User: The target is a YdhG-like domain-containing protein from Eubacteriales, and the binder is a nanobody.

Target sequence: MEKLRGLILDCSPDITEKISWGMATFVLNGNLVHFSSQKRHLGFHPTPSAIKAFADQLGEYSYSKGTVQFPYDKPMPYDPIRKMVLFRVEEQQKK

Starting nanobody: QVQLVESGGGSVQAGGSLRLSCAASGSISSLSLIGWFRQAPGKEREGVAALLRSLDETYYANSVKGRFTVSLDNAKNTVYLQMNSLKPEDTALYYCAAIPEDSDLDYEESGFDYWGQGTQVTVSA

What is the site like?

Model: It spans strands carrying target Met23, His34, His45 and Gln69, and loops carrying Trp21, Gln38 and Ser62 through Lys65. The nanobody meets it mainly through CDR2 and CDR3. Numbering runs sequentially along each chain, without an antibody scheme. All the complexes are computed models, and all outcomes are predictions drawn from them, not measurements.

User: What does Tyr107Phe do in the binder's CDR3?

Model: It ranks higher than the starting design and becomes the template, the design on which further substitutions are made. Tyrosine lies against target Trp21, Met23 and His34 and hydrogen-bonds to His45. Phenylalanine keeps that packing and a backbone hydrogen bond to Trp21, but rests against His45 instead, suggesting that this spot suits a ring without a hydroxyl. Binder Lys65, in the framework, also gains a hydrogen bond to the backbone of target Gly22.

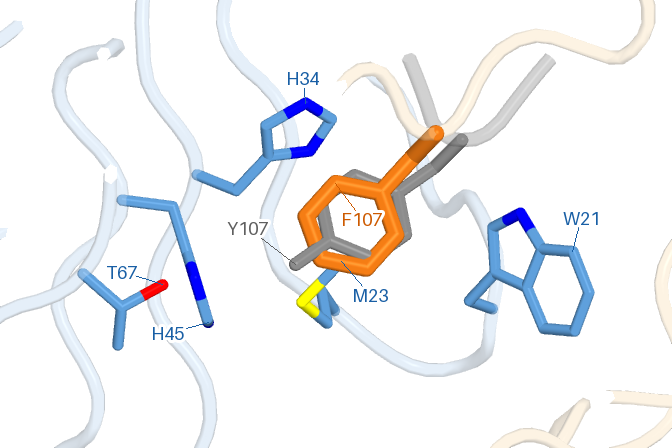
Tyr107Phe, with the old side chain gray, the new one orange, and target Trp21, Met23, His34, His45 and Thr67 blue. Here and below, any dashes link polar atoms that lie close in one sampled model; the discussion ignores those that don't recur across predictions.

User: What about Phe107Ser at the same position?

Model: The mutant underperforms the template in silico. Serine still touches target Trp21 and adds a hydrogen bond to Ser20, but gives up Met23, His34 and His45. Binder Leu105 picks up contact with target His45, while binder Glu108 loses its hydrogen bond to target Asn31. A small polar group apparently cannot replace the ring's broad surface.

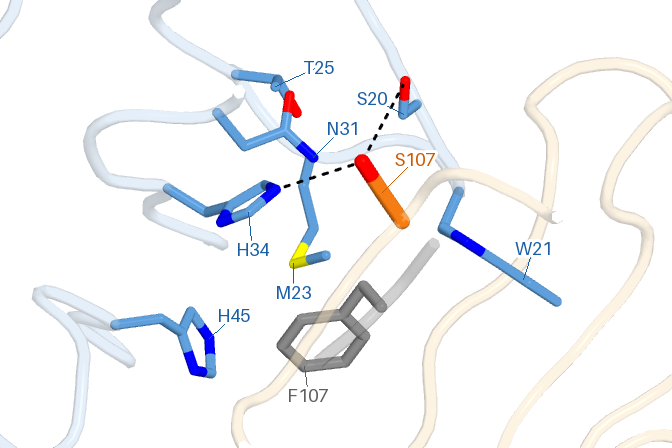
Phe107Ser among target residues including Ser20, Trp21, Met23, His34 and His45.

User: How does Asp104His, also in CDR3, fare?

Model: Its predicted effect is negative. Aspartate sits against Pro48 in a target helix, whereas histidine only grazes it. Losing that fit, or the negative charge near target Lys65, may be the cost.

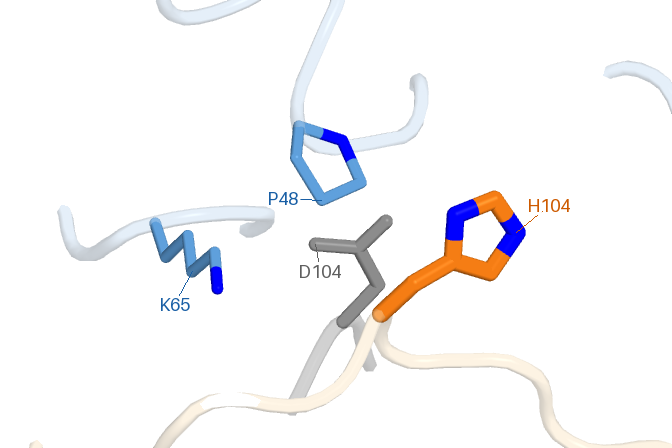
Asp104His beside target Pro48 and Lys65.

User: And Tyr59Pro in CDR2?

Model: It scores far below the template. Tyrosine covers target Met23, Ser36 and His45, but the mutant cannot be placed reliably, so its contacts are unknown. Proline removes both the aromatic ring and a backbone hydrogen-bond donor, which could harm the local fold as well as the interface.

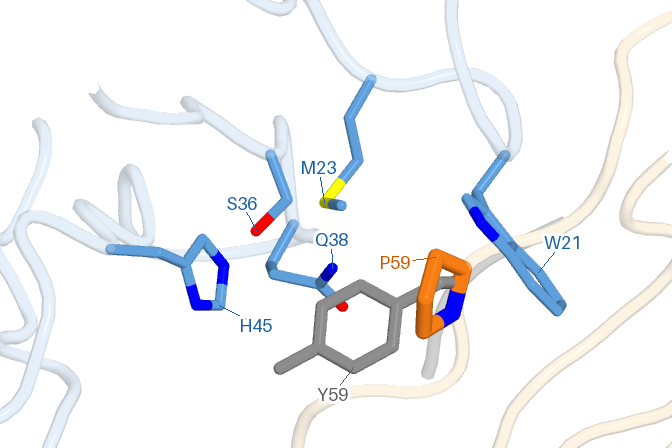
Tyr59Pro with target Trp21, Met23, Ser36, Gln38 and His45.

User: What happens with Thr58Gly/Tyr59Phe/Ser103Gly, across CDR2 and CDR3?

Model: The ranking hardly moves, and the template stays. Binder Gly58 keeps the backbone hydrogen bond to target Gln38, and phenylalanine covers the same residues as tyrosine. Binder Gly103 loses the backbone bond to target Lys65. Elsewhere, some contacts fade and others form, including a hydrogen bond from binder Ser54 to target Ser64. The hydroxyl at 59 looks dispensable, though the substitutions could be offsetting one another.

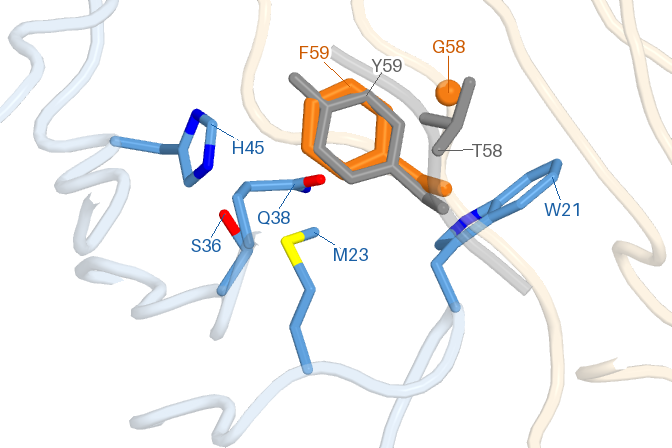
Tyr59Phe and Thr58Gly near target Trp21, Met23, Ser36, Gln38 and His45.

User: What does Thr58Ser do by itself?

Model: It scores about level with the template and is not kept. Both residues hydrogen-bond to target Gln38 through the backbone, which probably explains why threonine's methyl group matters little.

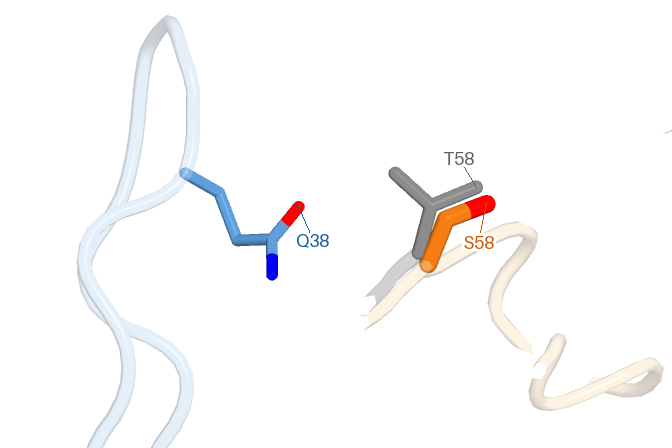
Thr58Ser next to target Gln38.

User: How about Leu55Met in CDR2?

Model: The modelled interaction gets stronger, and this mutant becomes the template. Leucine contacts target Tyr63, Ser64, Thr67 and Gln69, with a backbone hydrogen bond to Gln69. Methionine retains all of this and also reaches target Ser62. Its longer, more flexible side chain seems to follow the loop better.

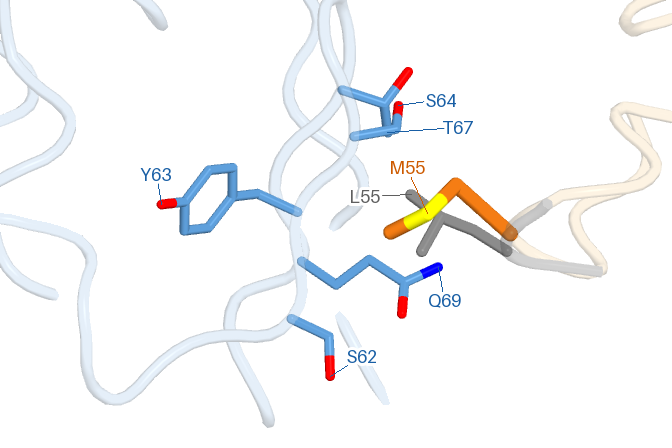
Leu55Met with target Ser62, Tyr63, Ser64, Thr67 and Gln69.

User: What comes of Ile34Leu in CDR1?

Model: The predicted effect is neutral, so isoleucine stays. Neither of these similar hydrophobic residues makes lasting contact with the target. A salt bridge appears between binder Asp104 and target Lys65, without lifting the ranking.

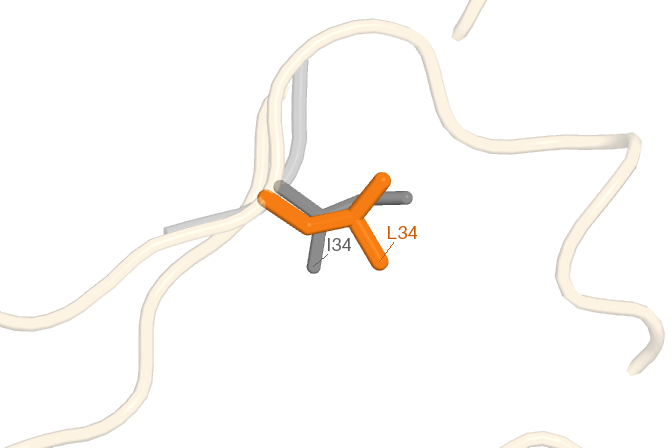
Ile34Leu, with no target residue near enough to draw.

User: And Ser103Asp in CDR3?

Model: It ranks about the same, leaving the template unchanged. Serine's backbone hydrogen bond to target Lys65 disappears, and the new aspartate finds no steady partner. Binder Asp104 forms a salt bridge with that lysine, so the loss and gain may cancel.

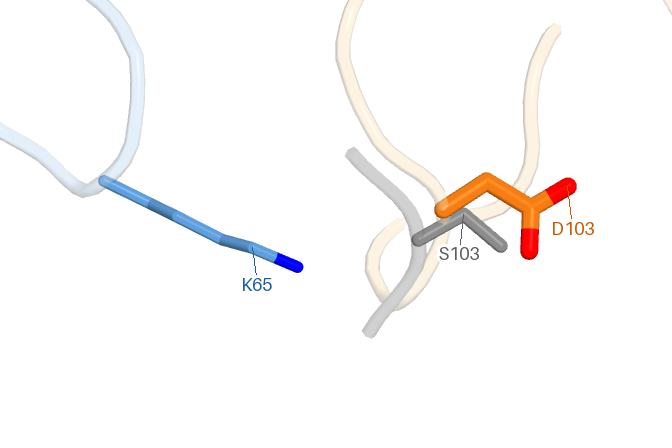
Ser103Asp near target Lys65.

User: Back in CDR2, what does Met55Asn do?

Model: This mutant ranks lower. Methionine stretches along the target from Ser62 to Gln69, while asparagine only brushes Thr67 and Gln69. Binder Leu52 also loses contact with target Thr67, and binder Glu57 loses its hydrogen bond to target Gln69. A short polar side chain appears to loosen this part of CDR2.

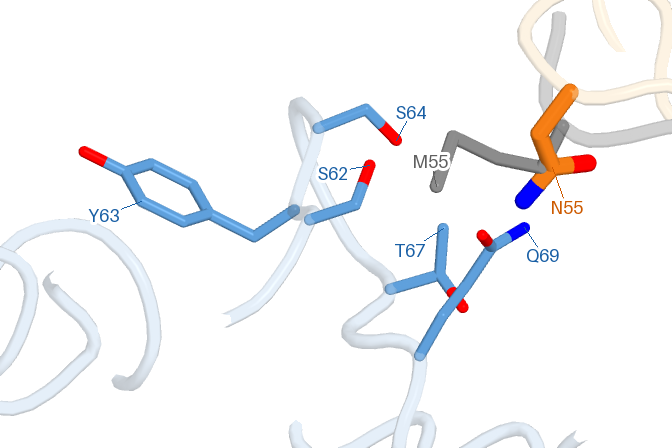
Met55Asn with target Ser62, Tyr63, Ser64, Thr67 and Gln69.

User: What about Glu108Thr in CDR3?

Model: The modelled interaction gets weaker. Glutamate forms a salt bridge with target Lys18, and both touches and hydrogen-bonds to target Asn31. Threonine, shorter and uncharged, scarcely reaches Asn31, and binder Ser103 loses its backbone bond to target Lys65. Charge and length probably both matter, but this substitution does not separate them.

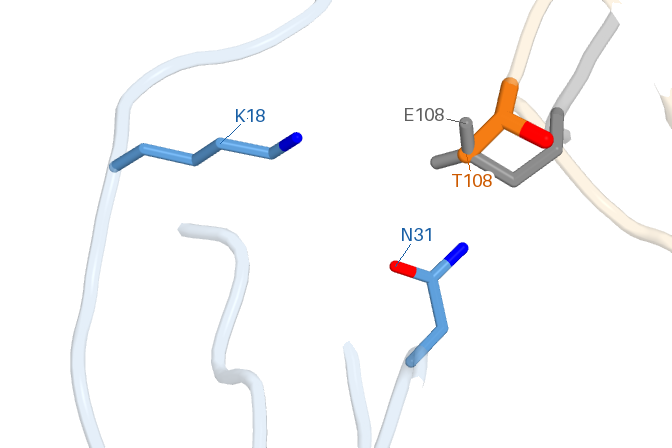
Glu108Thr beside target Lys18 and Asn31.

User: How does Phe107Trp compare?

Model: It scores below the template. Tryptophan meets the same target residues, Trp21, Met23, His34 and His45, and keeps the backbone bond. Binder Glu108 no longer rests against target Asn31, while binder Asp104 gains its salt bridge. These contacts do not clearly explain the drop, though the bulkier ring may fit less comfortably.

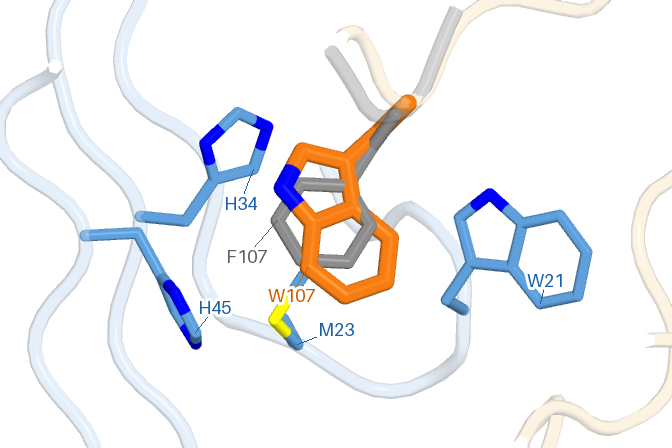
Phe107Trp among target Trp21, Met23, His34 and His45.

User: What is the result of Tyr59Asn in CDR2?

Model: It underperforms in silico by a wide margin. Asparagine touches target Trp21 and Met23 and hydrogen-bonds to Ser36 and Gln38, but the ring's packing against Ser36 and His45 is gone. So is the bond from binder Ser103 to target Lys65. New hydrogen bonds seem a poor exchange for aromatic surface here, consistent with the level result of the mutant containing Phe59.

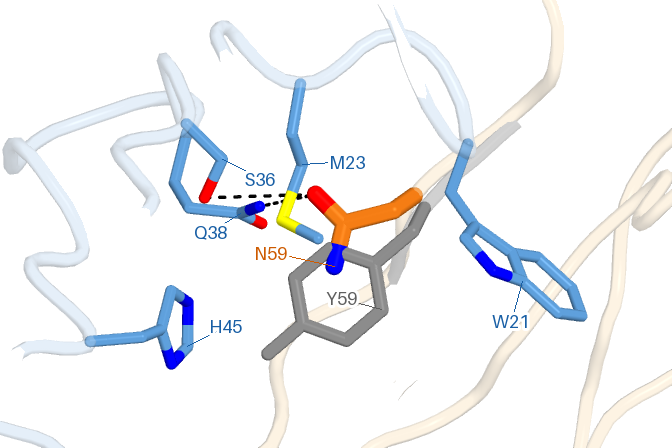
Tyr59Asn with target Trp21, Met23, Ser36, Gln38 and His45.

User: And Ser54Asp/Glu101Lys/Ser103Asp, spanning CDR2 and CDR3?

Model: The combination outperforms the template in silico and replaces it. Binder position 54 only skims target Ser64, before and after. Positions 101 and 103 both lose backbone hydrogen bonds to target Lys65, which instead forms a salt bridge with binder Asp104. Binder Leu52 loses contact with target Thr67.

The contacts leave the gain unexplained, since the same bridge appears in mutants that rank no higher. Altered charge around the loops may contribute, but Ser103Asp alone is neutral and the other two are not tested separately, so none can be singled out.

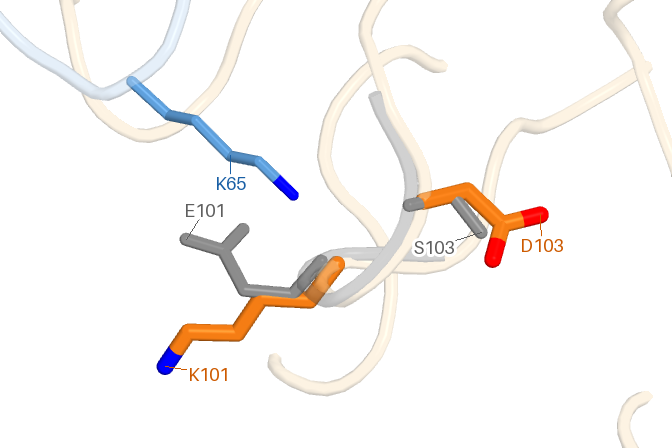
Ser103Asp and Glu101Lys near target Lys65.

User: What does Ile28Thr/Leu31Phe/Asp113Ser do?

Model: The predicted effect is negligible, and the template stays. The first two positions are in CDR1 and the third is in CDR3. None holds a contact with the target before or after, which probably explains the tolerance.

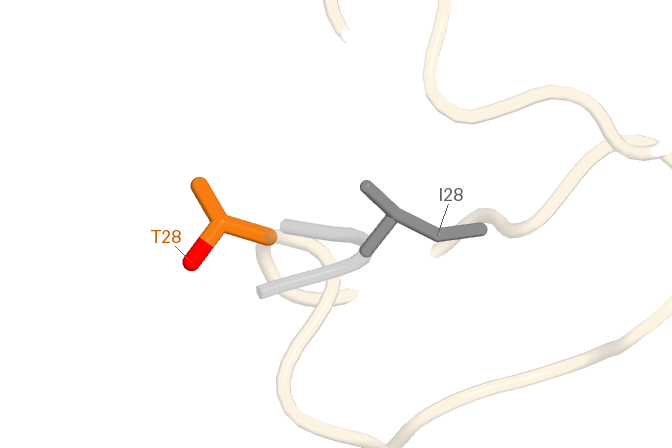
Ile28Thr, with the old binder laid onto the new pose and no target residue close enough to draw.

User: How does Ala50Phe/Met55Ser/Phe107His fare, in CDR2 and CDR3?

Model: It ranks far lower. In the template, binder Ala50 and Phe107 both touch target Trp21, and binder Met55 lies along the loop around target Tyr63. The mutant has no trustworthy placement to compare. Phenylalanine might crowd the tryptophan, while serine and histidine offer less hydrophobic surface, but their separate effects are unknown.

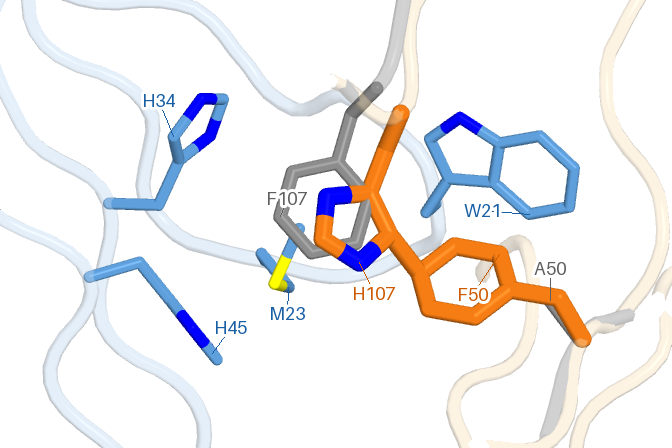
Phe107His and Ala50Phe, with the mutant laid onto the template's pose beside target Trp21, Met23, His34 and His45.

User: Which design comes out best overall?

Model: The one carrying Ser54Asp/Leu55Met/Glu101Lys/Ser103Asp/Tyr107Phe. It ranks far above the start, and its interface is predicted with confidence.

Final sequence: QVQLVESGGGSVQAGGSLRLSCAASGSISSLSLIGWFRQAPGKEREGVAALLRDMDETYYANSVKGRFTVSLDNAKNTVYLQMNSLKPEDTALYYCAAIPKDDDLDFEESGFDYWGQGTQVTVSA

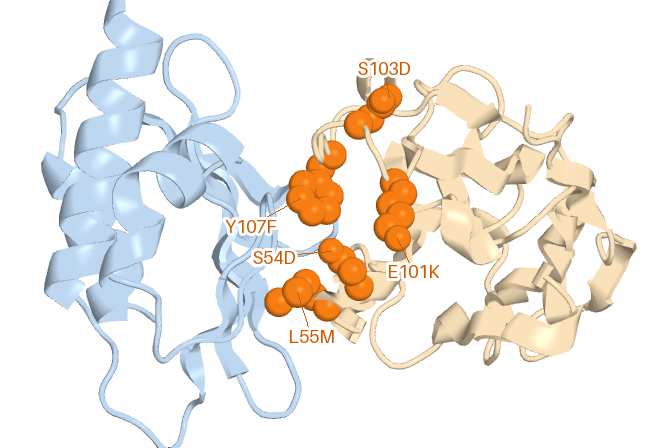
The whole final complex, with the target pale blue, the binder pale orange and side chains that differ from the start as orange spheres.

User: So what does this target want from a binder?

Model: The predictions favor aromatic rings at binder positions 59 and 107, against the patch around target Met23 and His45. At 107, phenylalanine is preferred to tyrosine, tryptophan or serine. At 59, tyrosine works and phenylalanine appears tolerated. Binder Phe37, Ala50 and Phe112 join Phe107 around target Trp21.

They also favor a long, flexible hydrophobic residue at 55, with methionine ahead of leucine, then glutamate at 108 for target Lys18 and Asn31, and aspartate at 104 for target Pro48 and Lys65. Binder Glu57 hydrogen-bonds to target His41 and Gln69, though its importance is untested. Binder Asp54, Lys101 and Asp103 are favored as a set. Position 58, which bonds through its backbone, tolerates a smaller side chain.

The predictions argue most strongly against proline or asparagine at 59, and against combining a bulky residue at 50 with polar ones at 55 and 107. They also disfavor histidine at 104, threonine at 108, and short polar side chains at 55 or 107. Across the central patch, they favor well-fitted packing over extra hydrogen bonds.